Designing an antibody against a bacterial DUF5659 domain-containing protein

Target sequence: MTDKEKFFGGDPSNFKFMTYDLGLASALVTLGYALWNLDKANIQKAQFLFIRDEHIDKMVNEYWDDKLMLPARSLIENQKMLKNRIYSSIE

Starting antibody Fv, numbered sequentially along each chain: VH: EVKLVESGGGLGQPGGSLRLSCATSGFTIRFDFMNWARQPPGKALEWLGFIVLNRGELTTEYSASVKGRFTISRDNSQGILYLQMNTLRAEDSATYYCARRYDESNPYWGQGTSVTVSS VL: DVLMTQTPLSLPVSLGDQASISCRFSQSLEDDYDYLFLEWYLQKSGQSPKLLIYKTSNLASGVPDRFSGSGSGTDFTLKISRVEAEDLGVYYCFQSGGLVWTFGGGTKLEIK

In silico complex, binder last:
Amino acid sequence: MTDKEKFFGGDPSNFKFMTYDLGLASALVTLGYALWNLDKANIQKAQFLFIRDEHIDKMVNEYWDDKLMLPARSLIENQKMLKNRIYSSIE
Amino acid sequence: EVKLVESGGGLGQPGGSLRLSCATSGFTIRFDFMNWARQPPGKALEWLGFIVLNRGELTTEYSASVKGRFTISRDNSQGILYLQMNTLRAEDSATYYCARRYDESNPYWGQGTSVTVSS
Amino acid sequence: DVLMTQTPLSLPVSLGDQASISCRFSQSLEDDYDYLFLEWYLQKSGQSPKLLIYKTSNLASGVPDRFSGSGSGTDFTLKISRVEAEDLGVYYCFQSGGLVWTFGGGTKLEIK
Repeated sequence: MTDKEKFFGGDPSNFKFMTYDLGLASALVTLGYALWNLDKANIQKAQFLFIRDEHIDKMVNEYWDDKLMLPARSLIENQKMLKNRIYSSIE
Repeated sequence: EVKLVESGGGLGQPGGSLRLSCATSGFTIRFDFMNWARQPPGKALEWLGFIVLNRGELTTEYSASVKGRFTISRDNSQGILYLQMNTLRAEDSATYYCARRYDESNPYWGQGTSVTVSS
Repeated sequence: DVLMTQTPLSLPVSLGDQASISCRFSQSLEDDYDYLFLEWYLQKSGQSPKLLIYKTSNLASGVPDRFSGSGSGTDFTLKISRVEAEDLGVYYCFQSGGLVWTFGGGTKLEIK
């Protein structure tokens, strides 16, 4: 791993994965991906940023293909958690 | 609200050990990257390392200045972040901060805890 | 290595002067998502660093509009249009765009 890859936690050009989709973000959290950042400058279009690993593109494809199998209760609770984060800074 | 409170600072001896704590509240530490940094008196801030749990794997990374001597750990159930400082040196004298990247607006920093290593 | 050079190290001013502080990186920090993580902090004696500017040019809450940030790629600037006594202290540029955080060496803004 180069020094630049250590600095960014991976290939700098592929360091991050971004989505606006709360459903996909909830699925990634349920799979155990840590949320690197939540950009909520536009609360109607919050950006969820995760750190890429070698598996994330496969998981994302399975999500959109409706083939991703997840613990149902965890998915619901994680979506609730993410919604709460989007709106918490209003106070 | 997000809150970070460092504690455990004080006087250390060269070659000795100290453990710092960072009590967290207002967020779930399990999902977040947590960091330690320090500032020696009269000098610039210095990043020390991070800890994160990602895909079931606990990952830490350290600056070269402390790698092999310092260890970051956490207790997710209590929301506490730790910095174990071993093999202390005089140059480890600094104010130590824990920090979290909360969202795009800013990292949140605590007030810091002071460590003095007598020569 | 991503190297960060902050200049000047010391900036003596009179109250009411303009001030300009530069932060330069050896490599660009921008990515495909145009997500810039360059921040500016002010640290007064005996205090924790306080955020002034995030994402290059956005003022943090409560920061007066005499502060402004600009830049792209490798070159970033903090400007103070009219220095006041409360602005004195040490300024740091800071990047948190990677897993490893990088601080500039600091610029001491002080009275001539």

Nothing here is measured in a lab: structures and outcomes alike are computer predictions.

Q: Is heavy-chain Arg100Val, in CDR-H3, predicted to be beneficial, detrimental or neutral?

A: Beneficial. Arg100 sits near the target's Arg85, so removing its positive charge probably relieves repulsion. Valine makes no lasting target contact, but heavy-chain Tyr102 now rests against Arg85. This design becomes the parent, the best so far and the base for further changes.

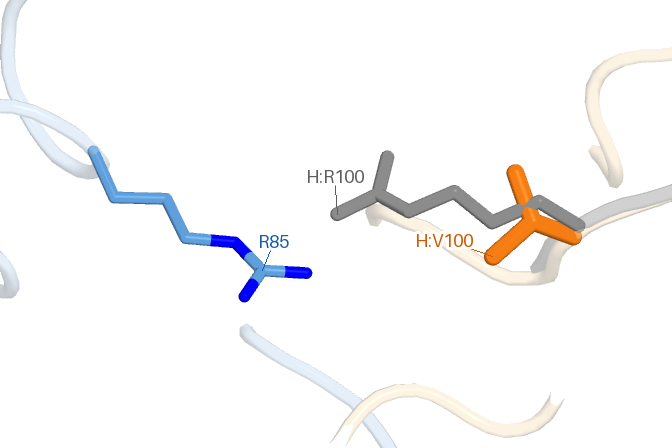
Heavy-chain Arg100Val near target Arg85, with the old side chain gray, the new one orange and the target blue. In every panel, a dashed line is a polar contact in that particular model; the text follows the consensus of the predictions, so the two can differ.

Q: In the model, does heavy-chain Arg55Lys, in CDR-H2, tighten or loosen the complex?

A: It loosens the modelled complex. Lysine keeps the salt bridge to target Asp53 and the contacts with Gly32 and Tyr33, but loses a hydrogen bond to the Leu31 backbone. Arginine's broader, branched tip may offer something that charge alone does not.

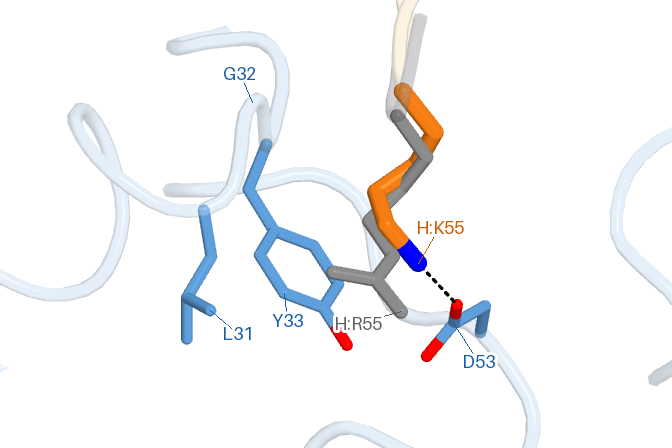
Heavy-chain Arg55Lys with target Leu31, Gly32, Tyr33 and Asp53.

Q: Could heavy-chain Arg55Ile with light-chain Ser96Tyr cost the binder some of its predicted grip?

A: Yes, the predicted grip loosens. Isoleucine lies against target Gly32 and Tyr33 but gives up both the Asp53 salt bridge and the Leu31 bond. In CDR-L3, tyrosine meets target Trp36, which serine only grazed. The lost polar contacts are a plausible cause, though the two changes cannot be separated.

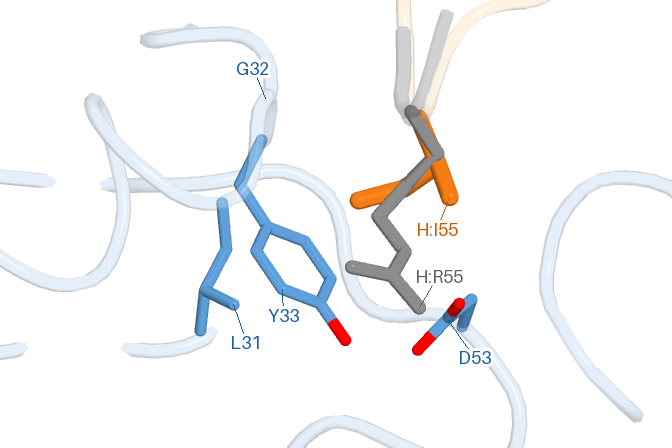
Heavy-chain Arg55Ile with target Leu31, Gly32, Tyr33 and Asp53.

Q: Which prediction fits heavy-chain Tyr102Arg with light-chain Phe37Tyr: beneficial, detrimental or neutral?

A: Beneficial. In CDR-L1, tyrosine keeps phenylalanine's contact with target Trp36, and its added hydroxyl allows hydrogen bonds to target Asn37 and Asp39. Arg102 still leans on target Arg85 and gains a backbone hydrogen bond to it, despite their like charges. The binder also repositions, so this trial alone credits neither change. Both enter the new parent.

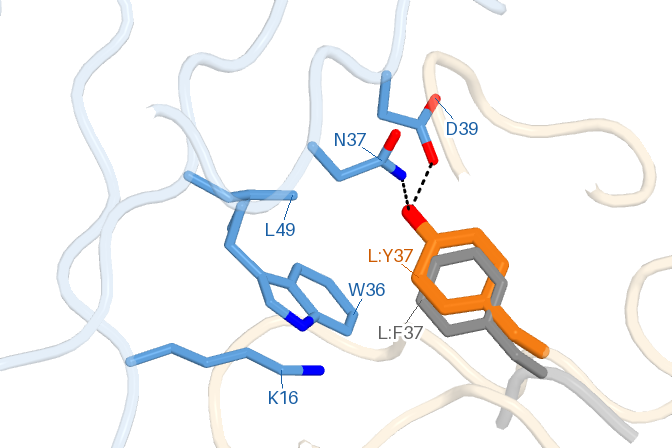
Light-chain Phe37Tyr with target Trp36, Asn37 and Asp39.

Q: Does the reversal heavy-chain Arg102Tyr tighten or loosen the modelled complex?

A: It is predicted to loosen it, so arginine contributes in its own right, at least alongside light-chain Tyr37. Tyrosine keeps the packing and backbone bond with target Arg85 and removes the like-charge pairing, so local contacts do not explain the result. Farther away, CDR-H2 loses contacts with target Tyr33 and His55.

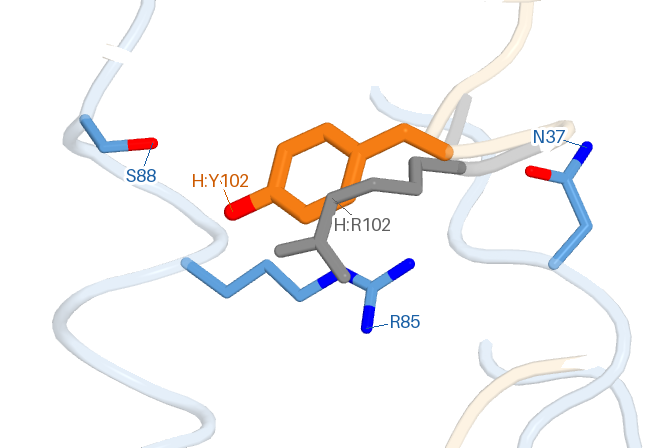
Heavy-chain Arg102Tyr with target Asn37, Arg85 and Ser88.

Q: Could heavy-chain Asp32Tyr with heavy-chain Asn54Thr reduce the computed grip?

A: Yes, the computed grip weakens. In CDR-H1, a salt bridge to target Arg85 gives way to tyrosine's packing and hydrogen bond. In CDR-H2, threonine touches target Phe7 but loses asparagine's contact with Tyr33 and its bond to the Ala34 backbone. Either exchange could be responsible.

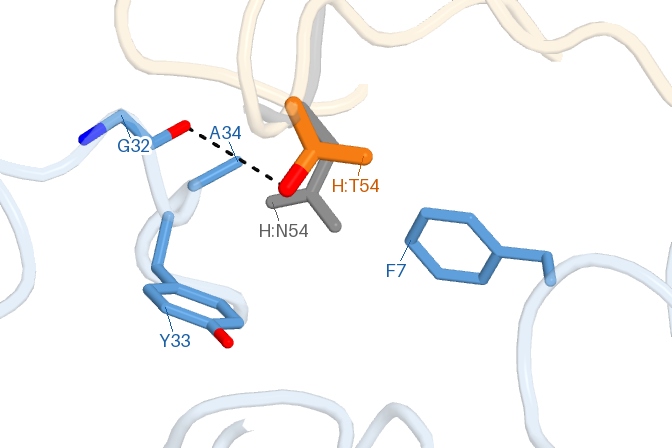
Heavy-chain Asn54Thr with target Phe7, Tyr33 and Ala34.

Q: Is light-chain Ser28Asn, in CDR-L1, predicted to be beneficial, detrimental or neutral?

A: Neutral. Neither small polar side chain holds a contact with the target, which probably explains why the outcome hardly moves. The parent keeps serine.

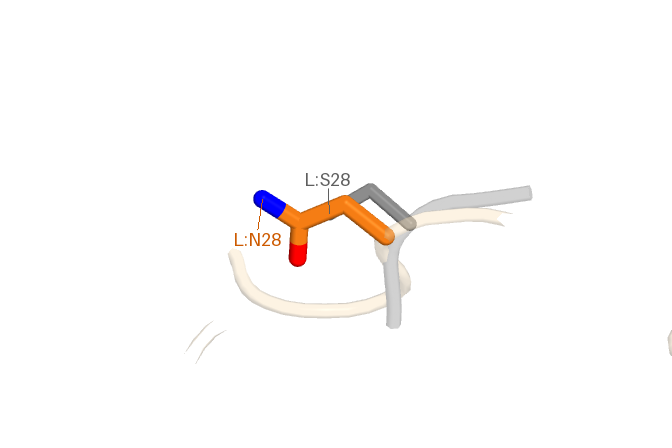
Light-chain Ser28Asn, with no target residue close enough to show.

Q: In the model, does heavy-chain Glu104Pro, in CDR-H3, tighten or loosen the complex?

A: It loosens the modelled complex greatly. Although near a like charge, glutamate lies along target Asp39, Lys40 and Ala41 and hydrogen bonds to the Lys40 backbone. Proline touches target Ile90 instead, the binder shifts, and heavy-chain Arg102 loses its bond to target Arg85. Proline's rigid ring may distort the loop.

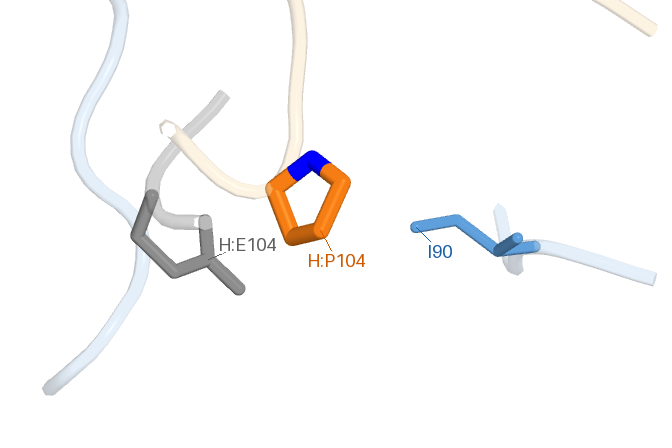
Heavy-chain Glu104Pro with target Ile90, the old binder overlaid on the new pose.

Q: Could light-chain Gly98Asp, in CDR-L3, cost the binder some predicted grip?

A: No, the predicted grip stays about the same. Both residues merely brush target Phe15 and Trp36, and the added charge finds no partner. The change is not kept.

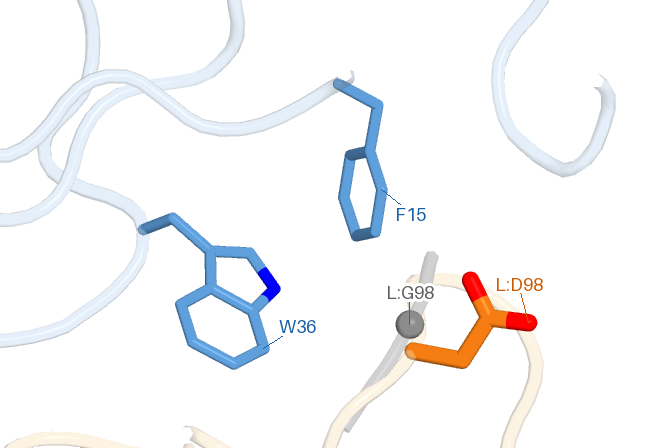
Light-chain Gly98Asp with target Phe15 and Trp36.

Q: Which prediction fits heavy-chain Asn54Lys: beneficial, detrimental or neutral?

A: Detrimental. Lysine only skims target Gly32, giving up the Tyr33 contact and the Ala34 backbone bond. As with threonine, the loss suggests that asparagine's short amide suits this exposed stretch of backbone.

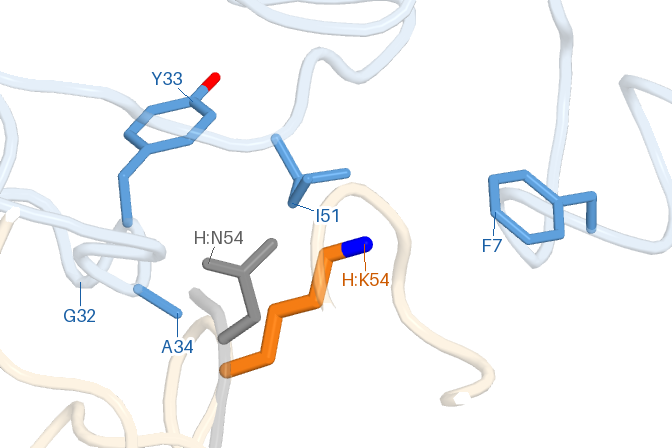
Heavy-chain Asn54Lys with target Gly32, Tyr33 and Ala34.

Q: Does heavy-chain Val52Met, in CDR-H2, tighten or loosen the modelled complex?

A: It is predicted to loosen it. Valine scarcely reaches target Ala34, while the longer methionine extends to Phe7. However, heavy-chain Asn54 loses its hold on target Tyr33 and Ala34, and heavy-chain Arg55 loses its salt bridge. The extra length seems to unsettle better-placed neighbours.

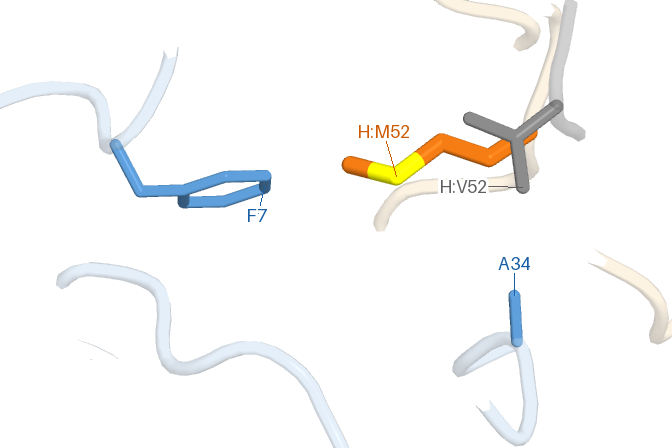
Heavy-chain Val52Met with target Phe7 and Ala34.

Q: Could heavy-chain Asp103Trp, in CDR-H3, reduce the computed grip?

A: Yes, the computed grip loosens sharply. Aspartate makes a backbone hydrogen bond with target Asn37. Tryptophan instead bonds to the Leu35 backbone and presses against Leu35, Leu38, Met81 and Arg85. Meanwhile, heavy-chain Phe31 loses its backbone bond to target Leu35, and heavy-chain Phe33 its packing there. The large ring appears to gain contacts at CDR-H1's expense.

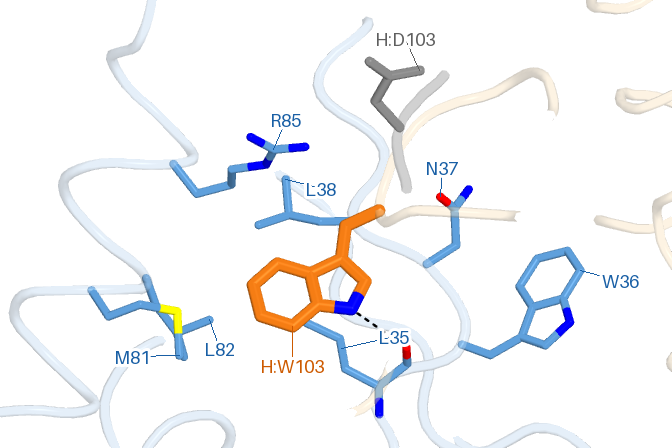
Heavy-chain Asp103Trp with target Leu35, Asn37, Leu38, Met81 and Arg85, the old binder overlaid on the new pose.

Q: Is heavy-chain Asp103Pro predicted to be beneficial, detrimental or neutral?

A: Detrimental. Proline trades the bond with target Asn37 for packing on Leu35 and Asn37 and a backbone bond to Leu38. The binder moves, and although heavy-chain Phe31 gains packing, the same two CDR-H1 contacts with Leu35 disappear. Proline is compact, so bulk alone is unlikely to be the problem here.

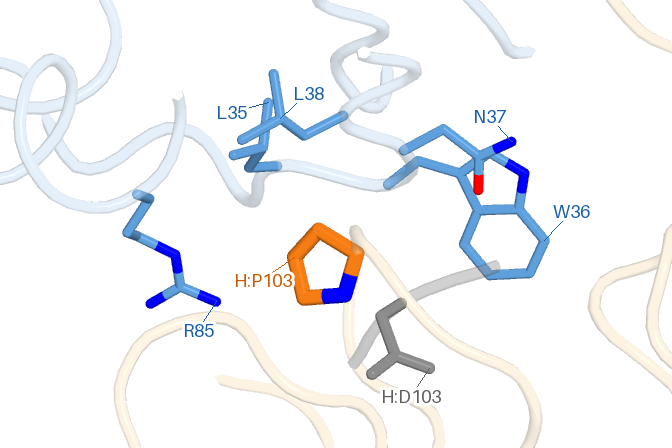
Heavy-chain Asp103Pro with target Leu35, Asn37 and Leu38, the old binder overlaid on the new pose.

Q: In the model, does heavy-chain Asp103Leu with light-chain Tyr33Lys tighten or loosen the complex?

A: It loosens the modelled complex greatly. Leucine settles against target Leu35 and Asn37 without aspartate's bond. In CDR-L1, tyrosine's packing on target Lys16 and Met18 gives way to faint contact with Tyr20 and Gln47. The binder shifts, and CDR-H1 loses its Arg85 salt bridge and those two Leu35 contacts again. Blame cannot be divided, but every hydrophobic replacement at heavy-chain 103 comes with disruption at target Leu35.

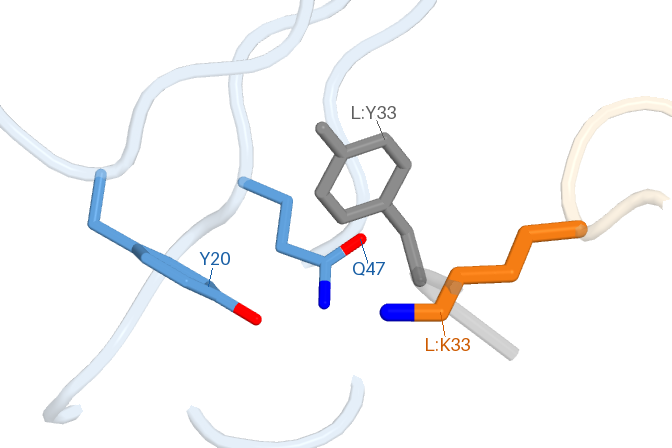
Light-chain Tyr33Lys with target Tyr20 and Gln47, the old binder overlaid on the new pose.

Q: Could light-chain Asp32Ser, in CDR-L1, cost the binder some predicted grip?

A: No, the predicted grip is essentially unchanged. Aspartate only grazes target Ser13 and Asn14, and serine grazes Asn14, so the charge appears dispensable. The parent stays as it is.

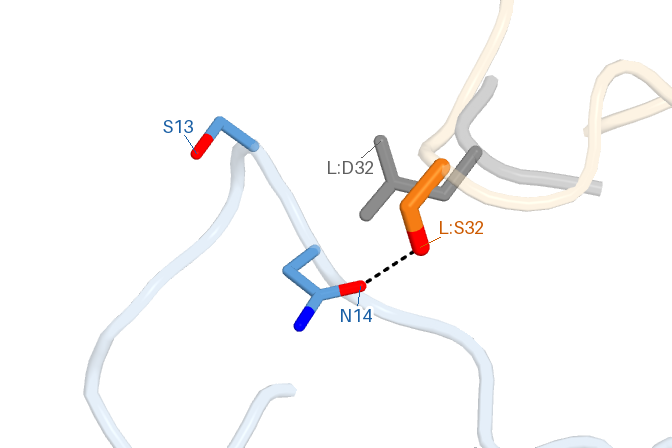
Light-chain Asp32Ser with target Ser13 and Asn14.

Q: Which prediction fits heavy-chain Arg101Thr with light-chain Leu99Trp: beneficial, detrimental or neutral?

A: Strongly detrimental. In CDR-H3, the shorter threonine loses arginine's contact with target Asn37. In CDR-L3, leucine fits against target Phe8 and Ile51, whereas tryptophan bonds to the Phe8 backbone and spreads across Gly9, Phe15, Trp36 and Ile51. Heavy-chain contacts with target Tyr33, Ala34 and His55 are lost. Crowding, the missing arginine or both may be the cause.

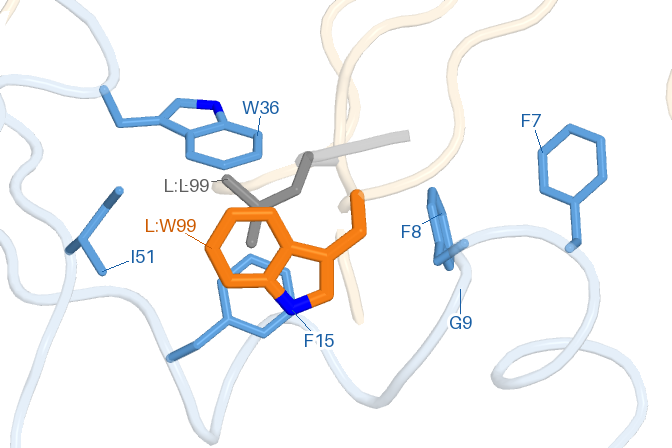
Light-chain Leu99Trp with target Phe8, Gly9, Phe15, Trp36 and Ile51.

Q: Does heavy-chain Asn54Tyr tighten or loosen the modelled complex?

A: It is predicted to loosen it. Tyrosine covers target Phe8, Tyr33 and Ala34 and hydrogen bonds to Asp53, while heavy-chain Phe31 loses its backbone bond to target Leu35. Like threonine and lysine, tyrosine lacks the Ala34 backbone bond, which suggests that this bond matters more than added surface.

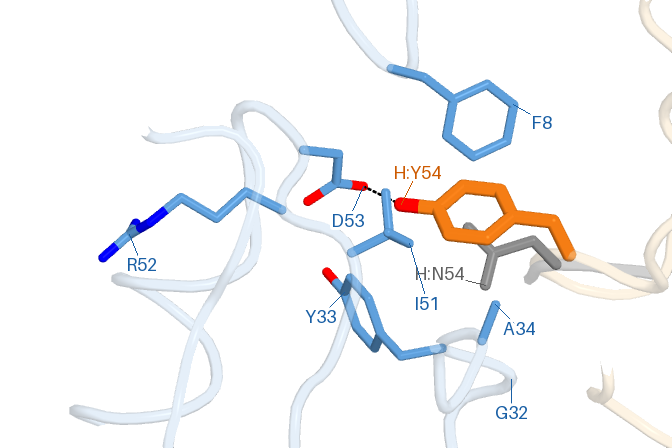
Heavy-chain Asn54Tyr with target Phe8, Tyr33, Ala34 and Asp53.

The best design overall carries heavy-chain Arg100Val and Tyr102Arg with light-chain Phe37Tyr. It is predicted to bind far better than the starting antibody, though its modelled interface is only moderately certain.

Final sequence: VH: EVKLVESGGGLGQPGGSLRLSCATSGFTIRFDFMNWARQPPGKALEWLGFIVLNRGELTTEYSASVKGRFTISRDNSQGILYLQMNTLRAEDSATYYCAVRRDESNPYWGQGTSVTVSS VL: DVLMTQTPLSLPVSLGDQASISCRFSQSLEDDYDYLYLEWYLQKSGQSPKLLIYKTSNLASGVPDRFSGSGSGTDFTLKISRVEAEDLGVYYCFQSGGLVWTFGGGTKLEIK

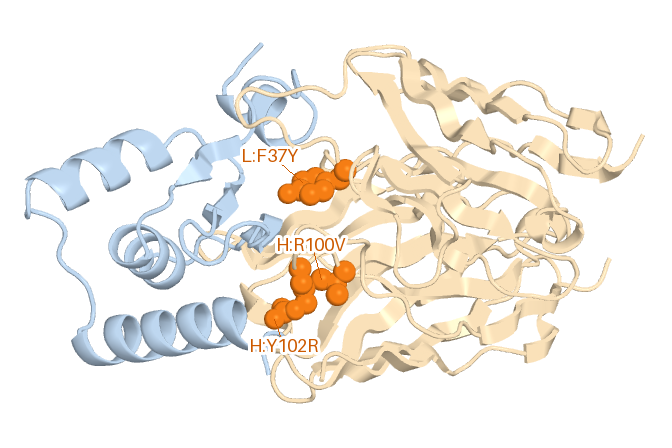
The final complex, with the target pale blue, the binder pale orange and the changed side chains as orange spheres.

The predictions favor a binder that covers the target's hydrophobic surface while hydrogen bonding along its backbone. Heavy-chain Phe31 meets target Val29 and Met81 and bonds to Leu35, heavy-chain Phe33 covers Ala34 through Trp36 and Ile51, and light-chain Tyr37 pairs a ring on Trp36 with bonds to Asn37 and Asp39. The two phenylalanines are never varied, so their importance is inferred from contacts.

Around this core, the predictions favor heavy-chain Val52, the short amide of Asn54, Arg55 facing target Asp53, and the acidic Asp103 and Glu104. Near target Arg85, they prefer uncharged valine at heavy-chain 100 but arginine at 102, so like charges must be judged position by position. Heavy-chain Asp32 and Arg101 and light-chain Tyr33 and Leu99 seem worth keeping, though each is changed only in a pair. Light-chain 28, 32 and 98 tolerate the replacements tried.

The predictions disfavor proline at heavy-chain 103 or 104, hydrophobic residues at 103, and larger side chains that win new contacts while breaking the backbone bonds to target Ala34 and Leu35.